User: Which surface of the transcriptional regulator GltR does this minibinder cover?

Target: MSSIRFLRTFIAVAEEGSFAAAADRVALTSAAVGQQMRALEDEMRRTLFERNHRQTSLSRDGTLLLPRARRLVADYEAMLEDPDRDLRMEGEITLGGIISAMGLLANCLVQLKAIHPKVSVTLTSARSDELAPLLLAGELDAAVVVKSPRQEFKGLSCSRLYDEPLILLASAQAHAKTPDITELLATQPYIRYDRNTATGSKADRVLHRLRVKPQEILELNSILGIAALVRQQVGVSLVPLLQNVHWNKDPALKVLPLPGPQEFRSISIVEQGRKRHLTGEINRLLRMAFDLRGSP

Starting binder: MSDDSSSDEEFFKRIYRAFPEMFDAFDSDESDDFRLSFNFGGVKFTIILSPGDDMPEELKRAFERFYEAFKKRR

Predicted starting complex, target first:
């Protein structure tokens, strides 16, 4: 009777959107996740997932269960927490992160230091594929990474922090002249984000859905580099809205939400598990910072 | 075709003006090199720079070669 474990797995499936991603998060195989979900459905005598979809989605009963499962698991985990959690923590932690998350991590660490002044943090920035081996080798206690389907963190906790939605970035001048998104894409030079990435492929899906064939003039693998080009009125681009950018407050830029189904880039935290009280506090502070910024 | 070389020249000047900002904030979360490809007016050009390269100078030289090739083909 391991209903709490099964509820934790259920939450992971619901939040990650797939059995494979949930398996990464709870440190199980996809087959084991499937077995736990079947056992949970048998115990609840309810179908929790839609039967006829390629993607994993919740049924009506699954949607109703999710908030209750979250409260129960949170309460259970609070019972298991170190009684000294409410006391000021101390110790050393080695944290990694992708370059675009450094601002978020830095703000998190300022807050951590204010609350727990005796915690010492070493912060390393690198690409996701550089961080993964360091994390698996135990040289990092936790890392913030771009979660891709091909990355496996067997034996480690991997949980989604936030999604960066794909948006149309345009200069304020171009948008003032042409407010319509489809017309902007059709008439302005198009700056492509690296087609060899999952993000680039998602941008292509958006163009296809909107039935637009833009005049592609440039391709580069730097989202901030694309923003520099858009600010100089070179063109427009479909890019993820990065955390800690202030594009909405930049008078030279317009961030335009896309119509239809949202595409996004997923950012996750991966935790080694040996210093869970410290990495858990970092995870909590990161989630609070995102929630206070007003997630759409 | 767009109707004059001064419009094209202004377009390329805008790209050139973006270079300092592009170098200050190189963000390669998903790849290990900087890649920039141009496909404008029938001229195709690709630059690949490693993080250890002198990126501003290498990109400037590559862009100048691209601009001269574009002017030639008009």
């Amino acid at each position: 009777m391991s209903s709490i474990r099964f509820l934790r797995t259920f939450i992971a499936v619901a939040e990650e959107g797939s059995f494979a991603a949930a398996a990464d998060r709870v440190a199980l195989t996809s087959a084991a996740v499937g077995q736990q979900m079947r056992a949970l459905e048998d115990e609840m005598r309810r179908t929790l997932f839609e039967r006829n979809h390629r993607q994993t989605s919740l049924s009506r009963d699954g949607t109703l269960l999710l908030p209750r499962a979250r409260r129960l698991v949170a309460d259970y985990e609070a019972m298991l927490e170190d009684p000294d959690r409410d006391l000021r923590m101390e110790g050393e932690i080695t944290l990694g992160g992708i370059i675009s998350a450094m601002g978020l991590l830095a703000n998190c660490l300022v807050q951590l230091k204010a609350i727990h002044p005796k915690v010492s943090v070493t912060l390393t920035s690198a690409r996701s594929d550089e961080l993964a081996p360091l994390l698996l080798a135990g040289e990092l206690d936790a890392a913030v990474v771009v979660k891709s389907p091909r990355q496996e963190f067997k034996g480690l906790s991997c949980s989604r922090l936030y999604d960066e939605p794909l948006i149309l970035l345009a200069s304020a001048q171009a948008h003032a002249k042409t407010p319509d998104i489809t017309e902007l894409l059709a008439t302005q030079p198009y700056i492509r984000y690296d087609r060899n990435t999952a993000t680039g492929s998602k941008a292509d899906r958006v163009l296809h859905r909107l039935r637009v064939k833009p005049q592609e003039i440039l391709e580069l693998n730097s989202i901030l580099g694309i923003a520099a080009l858009v600010r100089q009125q070179v063109g427009v681009s479909l890019v993820p809205l990065l955390q800690n950018v202030h594009w909405n407050k930049d008078p030279a830029l317009k961030v335009l939400p896309l119509p239809g189904p949202q595409e996004f880039r997923s950012i996750s935290i991966v935790e080694q598990g040996r210093k869970r009280h410290l990495t858990g506090e970092i995870n909590r502070l990161l989630r609070m910072a995102f929630d206070l910024r007003g997630s759409p | 075709m767009s109707d004059d070389s001064s419009s094209d020249e202004e377009f390329f000047k805008r790209i050139y003006r973006a270079f300092p900002e592009m170098f200050d904030a190189f963000d390669s979360d998903e790849s290990d090199d900087f890649r920039l490809s141009f496909n404008f007016g029938g001229v195709k050009f690709t630059i690949i720079l490693s993080p250890g390269d002198d990126m501003p100078e290498e990109l400037k030289r590559a862009f100048e070669r691209f601009y001269e090739a574009f002017k030639k083909r008009r």

Reply: It covers a strand and a neighbouring helix. The binder's first strand pairs with the target's backbone from Ile217 to Asn221, while its first helix lies over the target's Leu224, Ala228, Leu229 and Val234. The binder loop between them reaches toward the target's Arg127 and Arg265. All structures and binding effects here are a model's computed guesses, not measurements.

User: Take E30L+R35I+F40Y. The binder's loop residue Glu30 touches the target's Val146, Tyr193 and Arg265. On its first strand, Arg35 bonds to the target's Asn221 and forms a salt bridge with Asp194, while Phe40 has no lasting contact. Does this favour binding or disfavour it?

Reply: It strongly favours predicted binding and becomes the running best. The binder shifts, with Ile35 still holding the target's Asn221 and Leu30 and Tyr40 making no lasting contact. The old salt bridges seem dispensable. Isoleucine's branched side chain suits a strand, which may help, but no single substitution can take the credit.

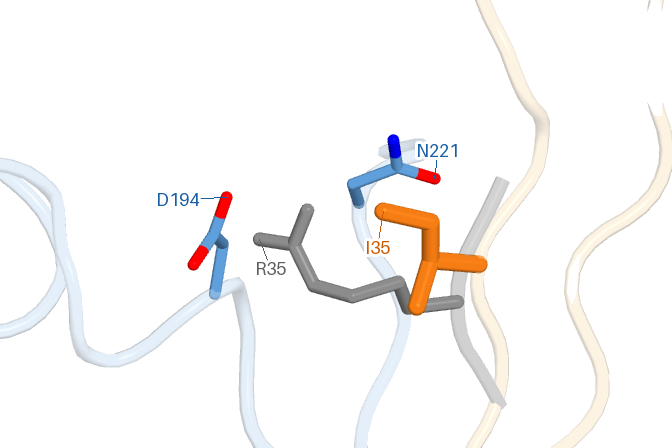
R35I beside the target's Asp194 and Asn221, with the old side chain gray, the new one orange and target residues blue. The close-ups each come from a single predicted structure, whose polar contacts are dashed; the text counts only contacts that most of the models share.

User: In E21M+I35F+S37Y, the binder's helical Glu21 touches the target's Ala228 and forms a salt bridge with Arg231. Its Ile35 and Ser37 pair with the backbone of the target's Asn221 and Glu219. Comment on the effect on binding.

Reply: It disfavours predicted binding. Both aromatics add packing on the target's Glu219, but Phe35 loses backbone pairing with Asn221, and Met21 merely rests against Arg231. The extra packing probably cannot repay the lost polar bonds.

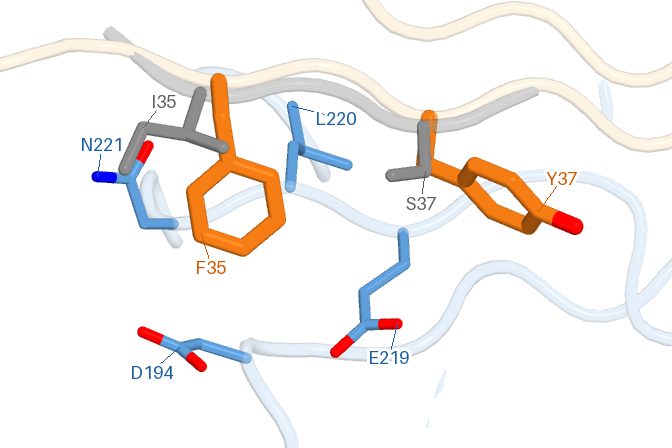
I35F and S37Y with the target's Asp194, Glu219, Leu220 and Asn221.

User: The binder's helical Phe26 grazes the target's Ser222, its Ser37 pairs with Glu219, and its Phe38 rests on Leu218. Tighter or looser after F26W+S37P+F38L?

Reply: Much looser, by prediction. Trp26 only brushes the target's Asn221. Pro37 and Leu38 keep their partners, but the binder's Asp33 and Ile35 lose backbone bonds to Asn221, and its Phe34 leaves Leu220. Proline lacks an amide hydrogen and may distort the strand.

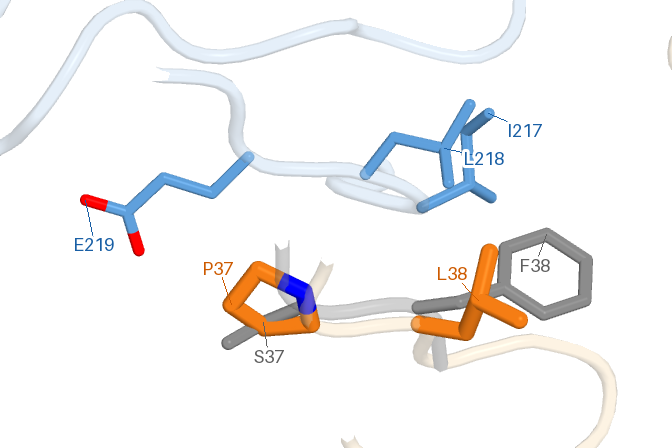
S37P and F38L with the target's Ile217, Leu218 and Glu219.

User: On the binder's first helix, Ile15 touches the target's Val234 and Thr would replace Ser28, which has no stable contact. Ser37 has its backbone bond to the target's Glu219. Can you tell me whether I15V+S28T+S37R damages the interface?

Reply: No, predicted binding benefits, and this becomes the running best. Val15 reaches the target's Leu229 as well as Val234, while Thr28 makes no lasting contact. Arg37 keeps the backbone bond and lies against Glu219. A snugger helix and a positive charge near that glutamate could both contribute.

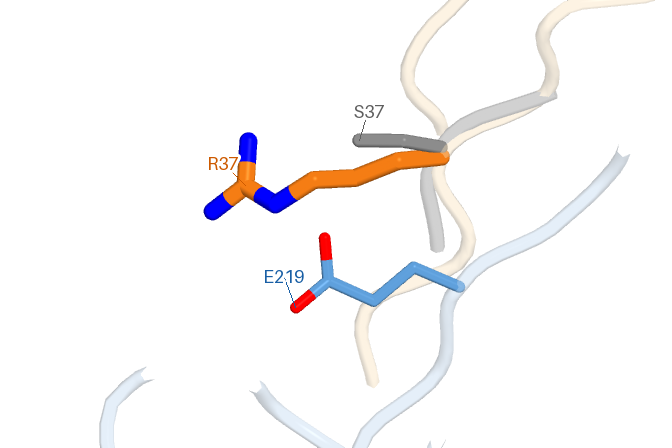
S37R beside the target's Glu219.

User: The binder's Phe38 sits on the target's Leu218, while Ile47 in its second strand and Ala62 in its second helix have no regular target contact. Would F38I+I47L+A62E make the binder better?

Reply: Probably not; the prediction is worse. Ile38 still meets the target's Leu218, and the other two remain off the interface. However, the binder's Phe34 loses the target's Ser222, and Arg37 stops packing on Glu219. Altered packing within the binder may unsettle its strand.

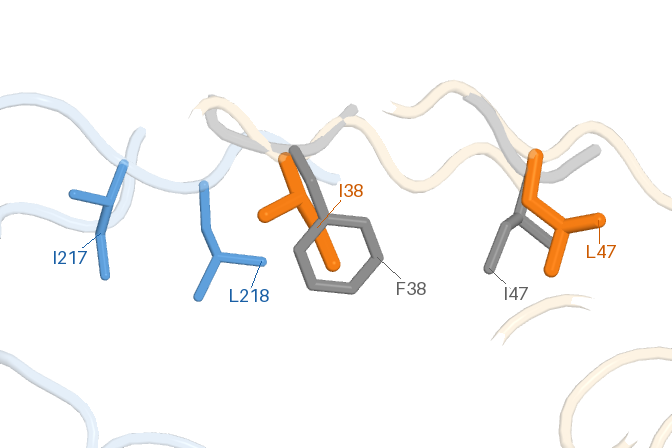
F38I and I47L with the target's Ile217 and Leu218.

User: The binder's Val15 touches the target's Leu229 and Val234, its loop residue Asp29 skims Ser125, and its Arg37 lies along Glu219. Does V15L+D29E+R37S favour binding or disfavour it?

Reply: It heavily disfavours predicted binding. Glu29 gains contacts with the target's Ile99 and Ser222, but Leu15 loses Leu229 and Ser37 keeps only the backbone bond. This undoes contacts that came with Val15 and Arg37, suggesting that at least one of them matters.

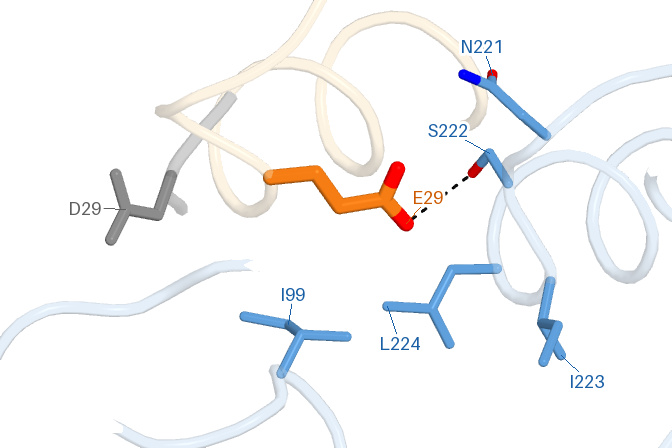
D29E, with the old binder laid onto the new pose, near the target's Ile99, Asn221 and Ser222.

User: The binder's helical Arg14 lies against the target's Gln232 and Gln233 and hydrogen-bonds to the latter's backbone. Its loop residue Ser31 bonds to the backbone of Ser125, and its Tyr40 brushes Ile217. Comment on R14Q+S31A+Y40R.

Reply: Predicted binding is far weaker. Gln14 only grazes the target and loses the hydrogen bond. Ala31 binds the target's Ser125 through its backbone, and Arg40 finds no stable partner. Arginine's reach at position 14 may be what is missing.

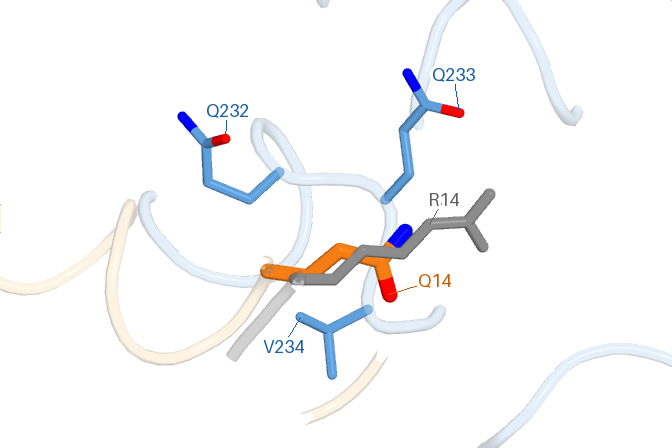
R14Q with the target's Gln232, Gln233 and Val234.

User: The binder's helical Phe11 covers the target's Ile217 and Val234, and Ala25 meets Leu224. Its loop residue Asp33 uses its backbone to bond to Asn221. Tighter or looser after F11K+A25K+D33E?

Reply: Far looser in the prediction, with no reliable placement of the binder, so new contacts are unknown. Putting charged lysines against hydrophobic target residues is a plausible cause.

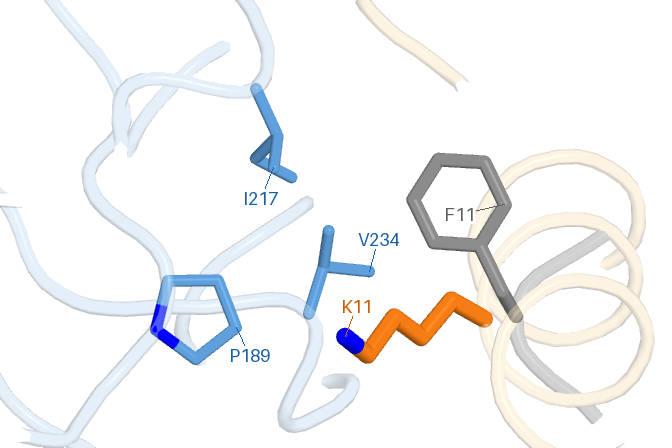
F11K, laid onto the earlier design's pose, near the target's Pro189, Ile217 and Val234.

User: The binder's loop residue Asp32 forms a salt bridge with the target's Arg127, though close to Glu130. Its Asp33 bonds to Asn221, and its Phe38 touches Leu218. Does D32R+D33K+F38T damage the interface?

Reply: Yes, binding is expected to suffer. Arg32 gains hydrogen bonds to the target's Asn221 but brings positive charge near Arg127. Lys33 and Thr38 keep their partners, while Phe34 loses the target's Ser222. Charge repulsion or the smaller side chain at 38 could be responsible.

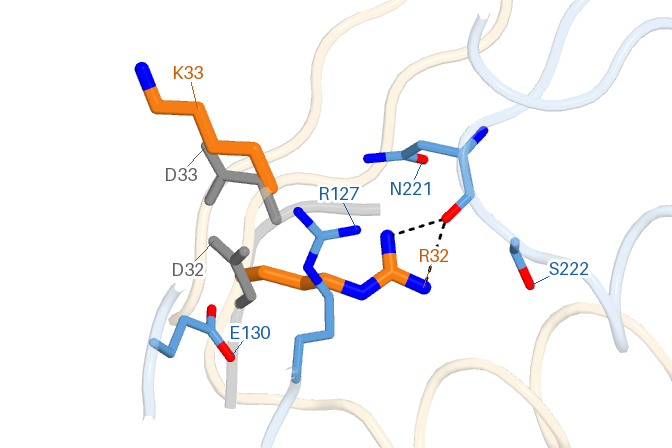
D32R and D33K with the target's Arg127, Glu130, Asn221 and Ser222.

User: The binder's Arg14 holds the target's Gln232 and Gln233, its helical Met22 rests on Gly225 and Leu229, and its Asp29 skims Ser125. Would R14K+M22Q+D29N make the binder better?

Reply: Probably not; it looks far worse, and no dependable pose emerges. Glutamine would put a polar group on a nonpolar patch, and lysine may not reproduce arginine's hydrogen bonding despite sharing its charge.

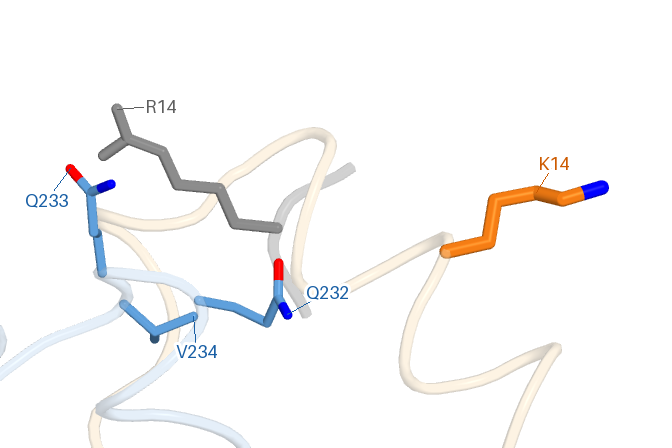
R14K, laid onto the earlier design's pose, with the target's Gln232, Gln233 and Val234.

User: The binder's Ile35, Arg37 and Asn39 pair with the backbone of the target's Asn221, Glu219 and Ile217, respectively. Does I35N+R37K+N39Y favour binding or disfavour it?

Reply: It sharply disfavours predicted binding. The pairing survives, Lys37 still lies on the target's Glu219, and Tyr39 adds packing from Glu216 to Leu218. Asn35 loses its packing on Asn221 and suits strands less well than isoleucine, but the contacts hardly explain so large a drop.

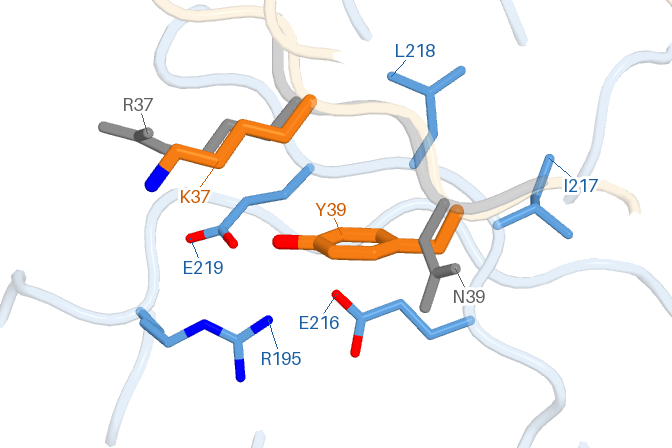
N39Y and R37K with the target's Arg195 and Glu216 to Glu219.

User: The binder's helical Ala18 nestles among the target's Ala228, Leu229 and Gln232. Its Glu21 pairs with Arg231, and its strand residue Phe34 touches Leu220 and Ser222. Comment on A18D+E21W+F34I.

Reply: Modelled binding is much poorer, and the binder's position becomes uncertain. Aspartate would bury a charge in a tight spot, tryptophan removes a salt bridge, and isoleucine offers less surface than phenylalanine. Any of these might contribute.

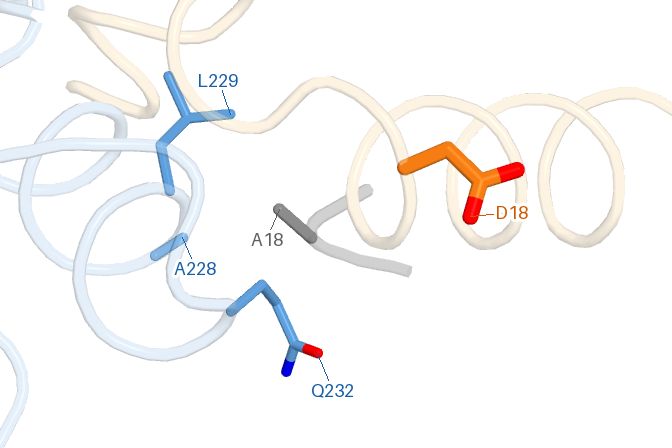
A18D, laid onto the earlier design's pose, with the target's Ala228, Leu229 and Gln232.

User: The binder's Met22 covers the target's Gly225 and Leu229, its Phe34 covers Leu220 and Ser222, and its Asn39 pairs with Ile217. Tighter or looser after M22E+F34E+N39D?

Reply: Much looser, the model suggests, and it cannot place the binder with confidence. Two hydrophobic side chains become acids, which probably prefer water to the target's leucines.

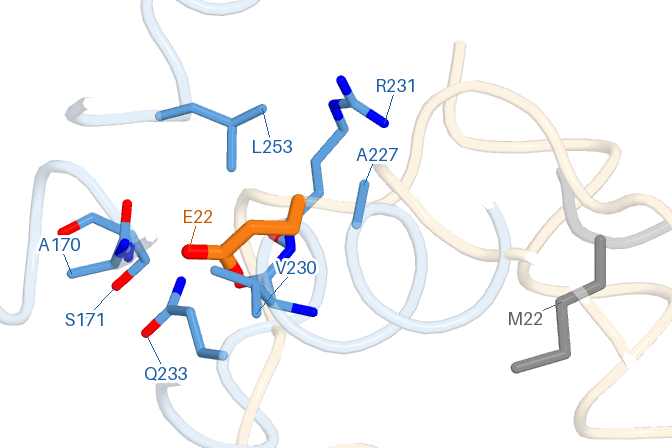
M22E, laid onto the earlier design's pose, with target residues including Ala227, Val230 and Arg231.

User: The binder's Arg14 bonds to the target's Gln233, its Ile35 holds Asn221, and its strand residue Leu36 lightly touches Leu218 to Leu220. Can you tell me whether R14F+I35M+L36V damages the interface?

Reply: Yes, predicted binding suffers badly, leaving no trustworthy pose. Phenylalanine's ring cannot supply arginine's hydrogen bond, consistent with the other replacements at 14, though the strand substitutions may share the blame.

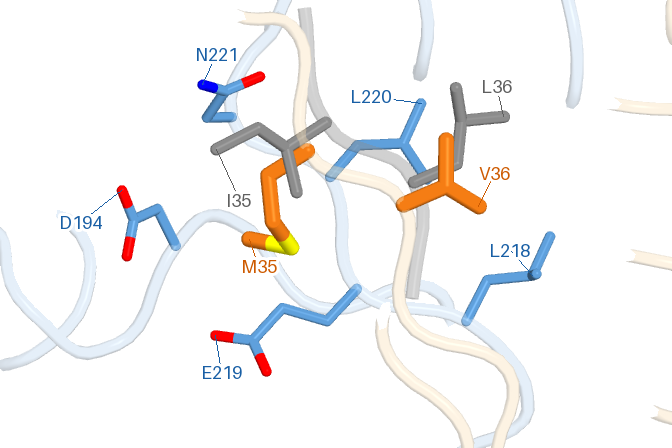
I35M and L36V with the target's Asp194 and Leu218 to Asn221.

User: The binder's Ala18 meets the target's Ala228, Leu229 and Gln232, its Ile35 pairs with Asn221, and its Tyr40 brushes Ile217. Would A18S+I35Y+Y40E make the binder better?

Reply: Probably not; the prediction is far worse. Ser18 keeps its neighbours but brings a hydroxyl into a largely nonpolar spot, and Glu40 only skims the target's Gln215 and Ile217. Tyr35 loses backbone pairing with Asn221, as Phe35 does, suggesting that aromatics fit poorly here.

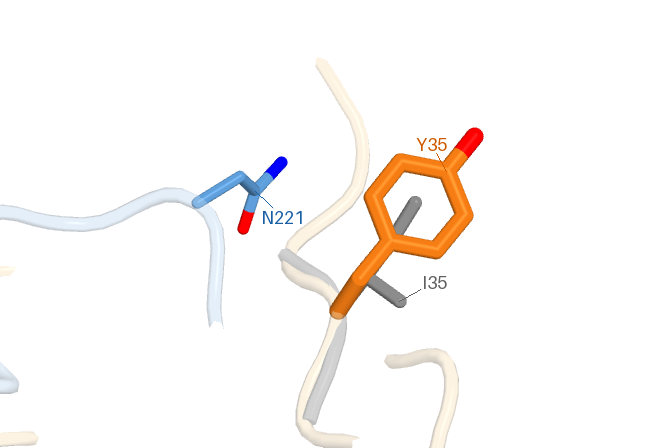
I35Y beside the target's Asn221.

User: Which design is best overall, and what does this target want?

Reply: The best carries E30L+R35I+F40Y and I15V+S28T+S37R. It is predicted to bind far better than the start, with a confidently modelled interface.

Final binder: MSDDSSSDEEFFKRVYRAFPEMFDAFDTDLSDDFILRFNYGGVKFTIILSPGDDMPEELKRAFERFYEAFKKRR

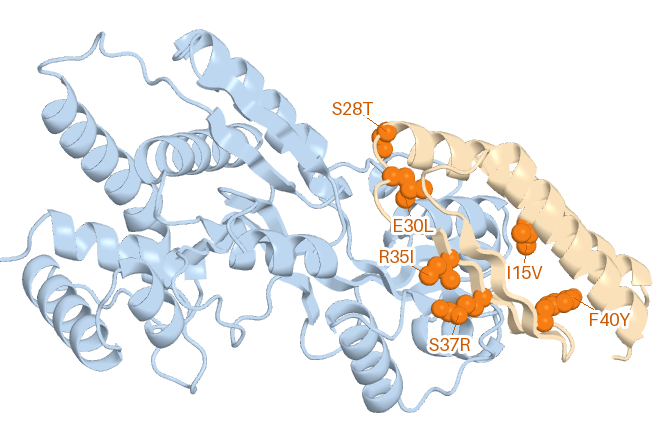
The whole final complex, with the target pale blue, the binder pale orange and side chains that differ from the start as orange spheres.

Reply: Since the substitutions come in groups, preferences at single positions are inferences. The predictions favour a binder strand paired with the target's Ile217, Glu219 and Asn221, with isoleucine at 35, arginine at 37, and phenylalanines at 34 and 38 covering the target's Leu220 and Leu218.

On the binder's helix, they favour hydrophobic Phe11, Val15 and Met22 and small Ala18 and Ala25 against the target's nonpolar patch. Around its rim, the binder's Arg14 and Arg17 bond to the target's Gln233 and Gln232, and its acidic Glu21 and Asp32 pair with Arg231 and Arg127.

They disfavour charged or polar groups on that patch, proline in the pairing strand, aromatics at 35, smaller residues at 38, and giving up backbone pairing for extra side-chain contact.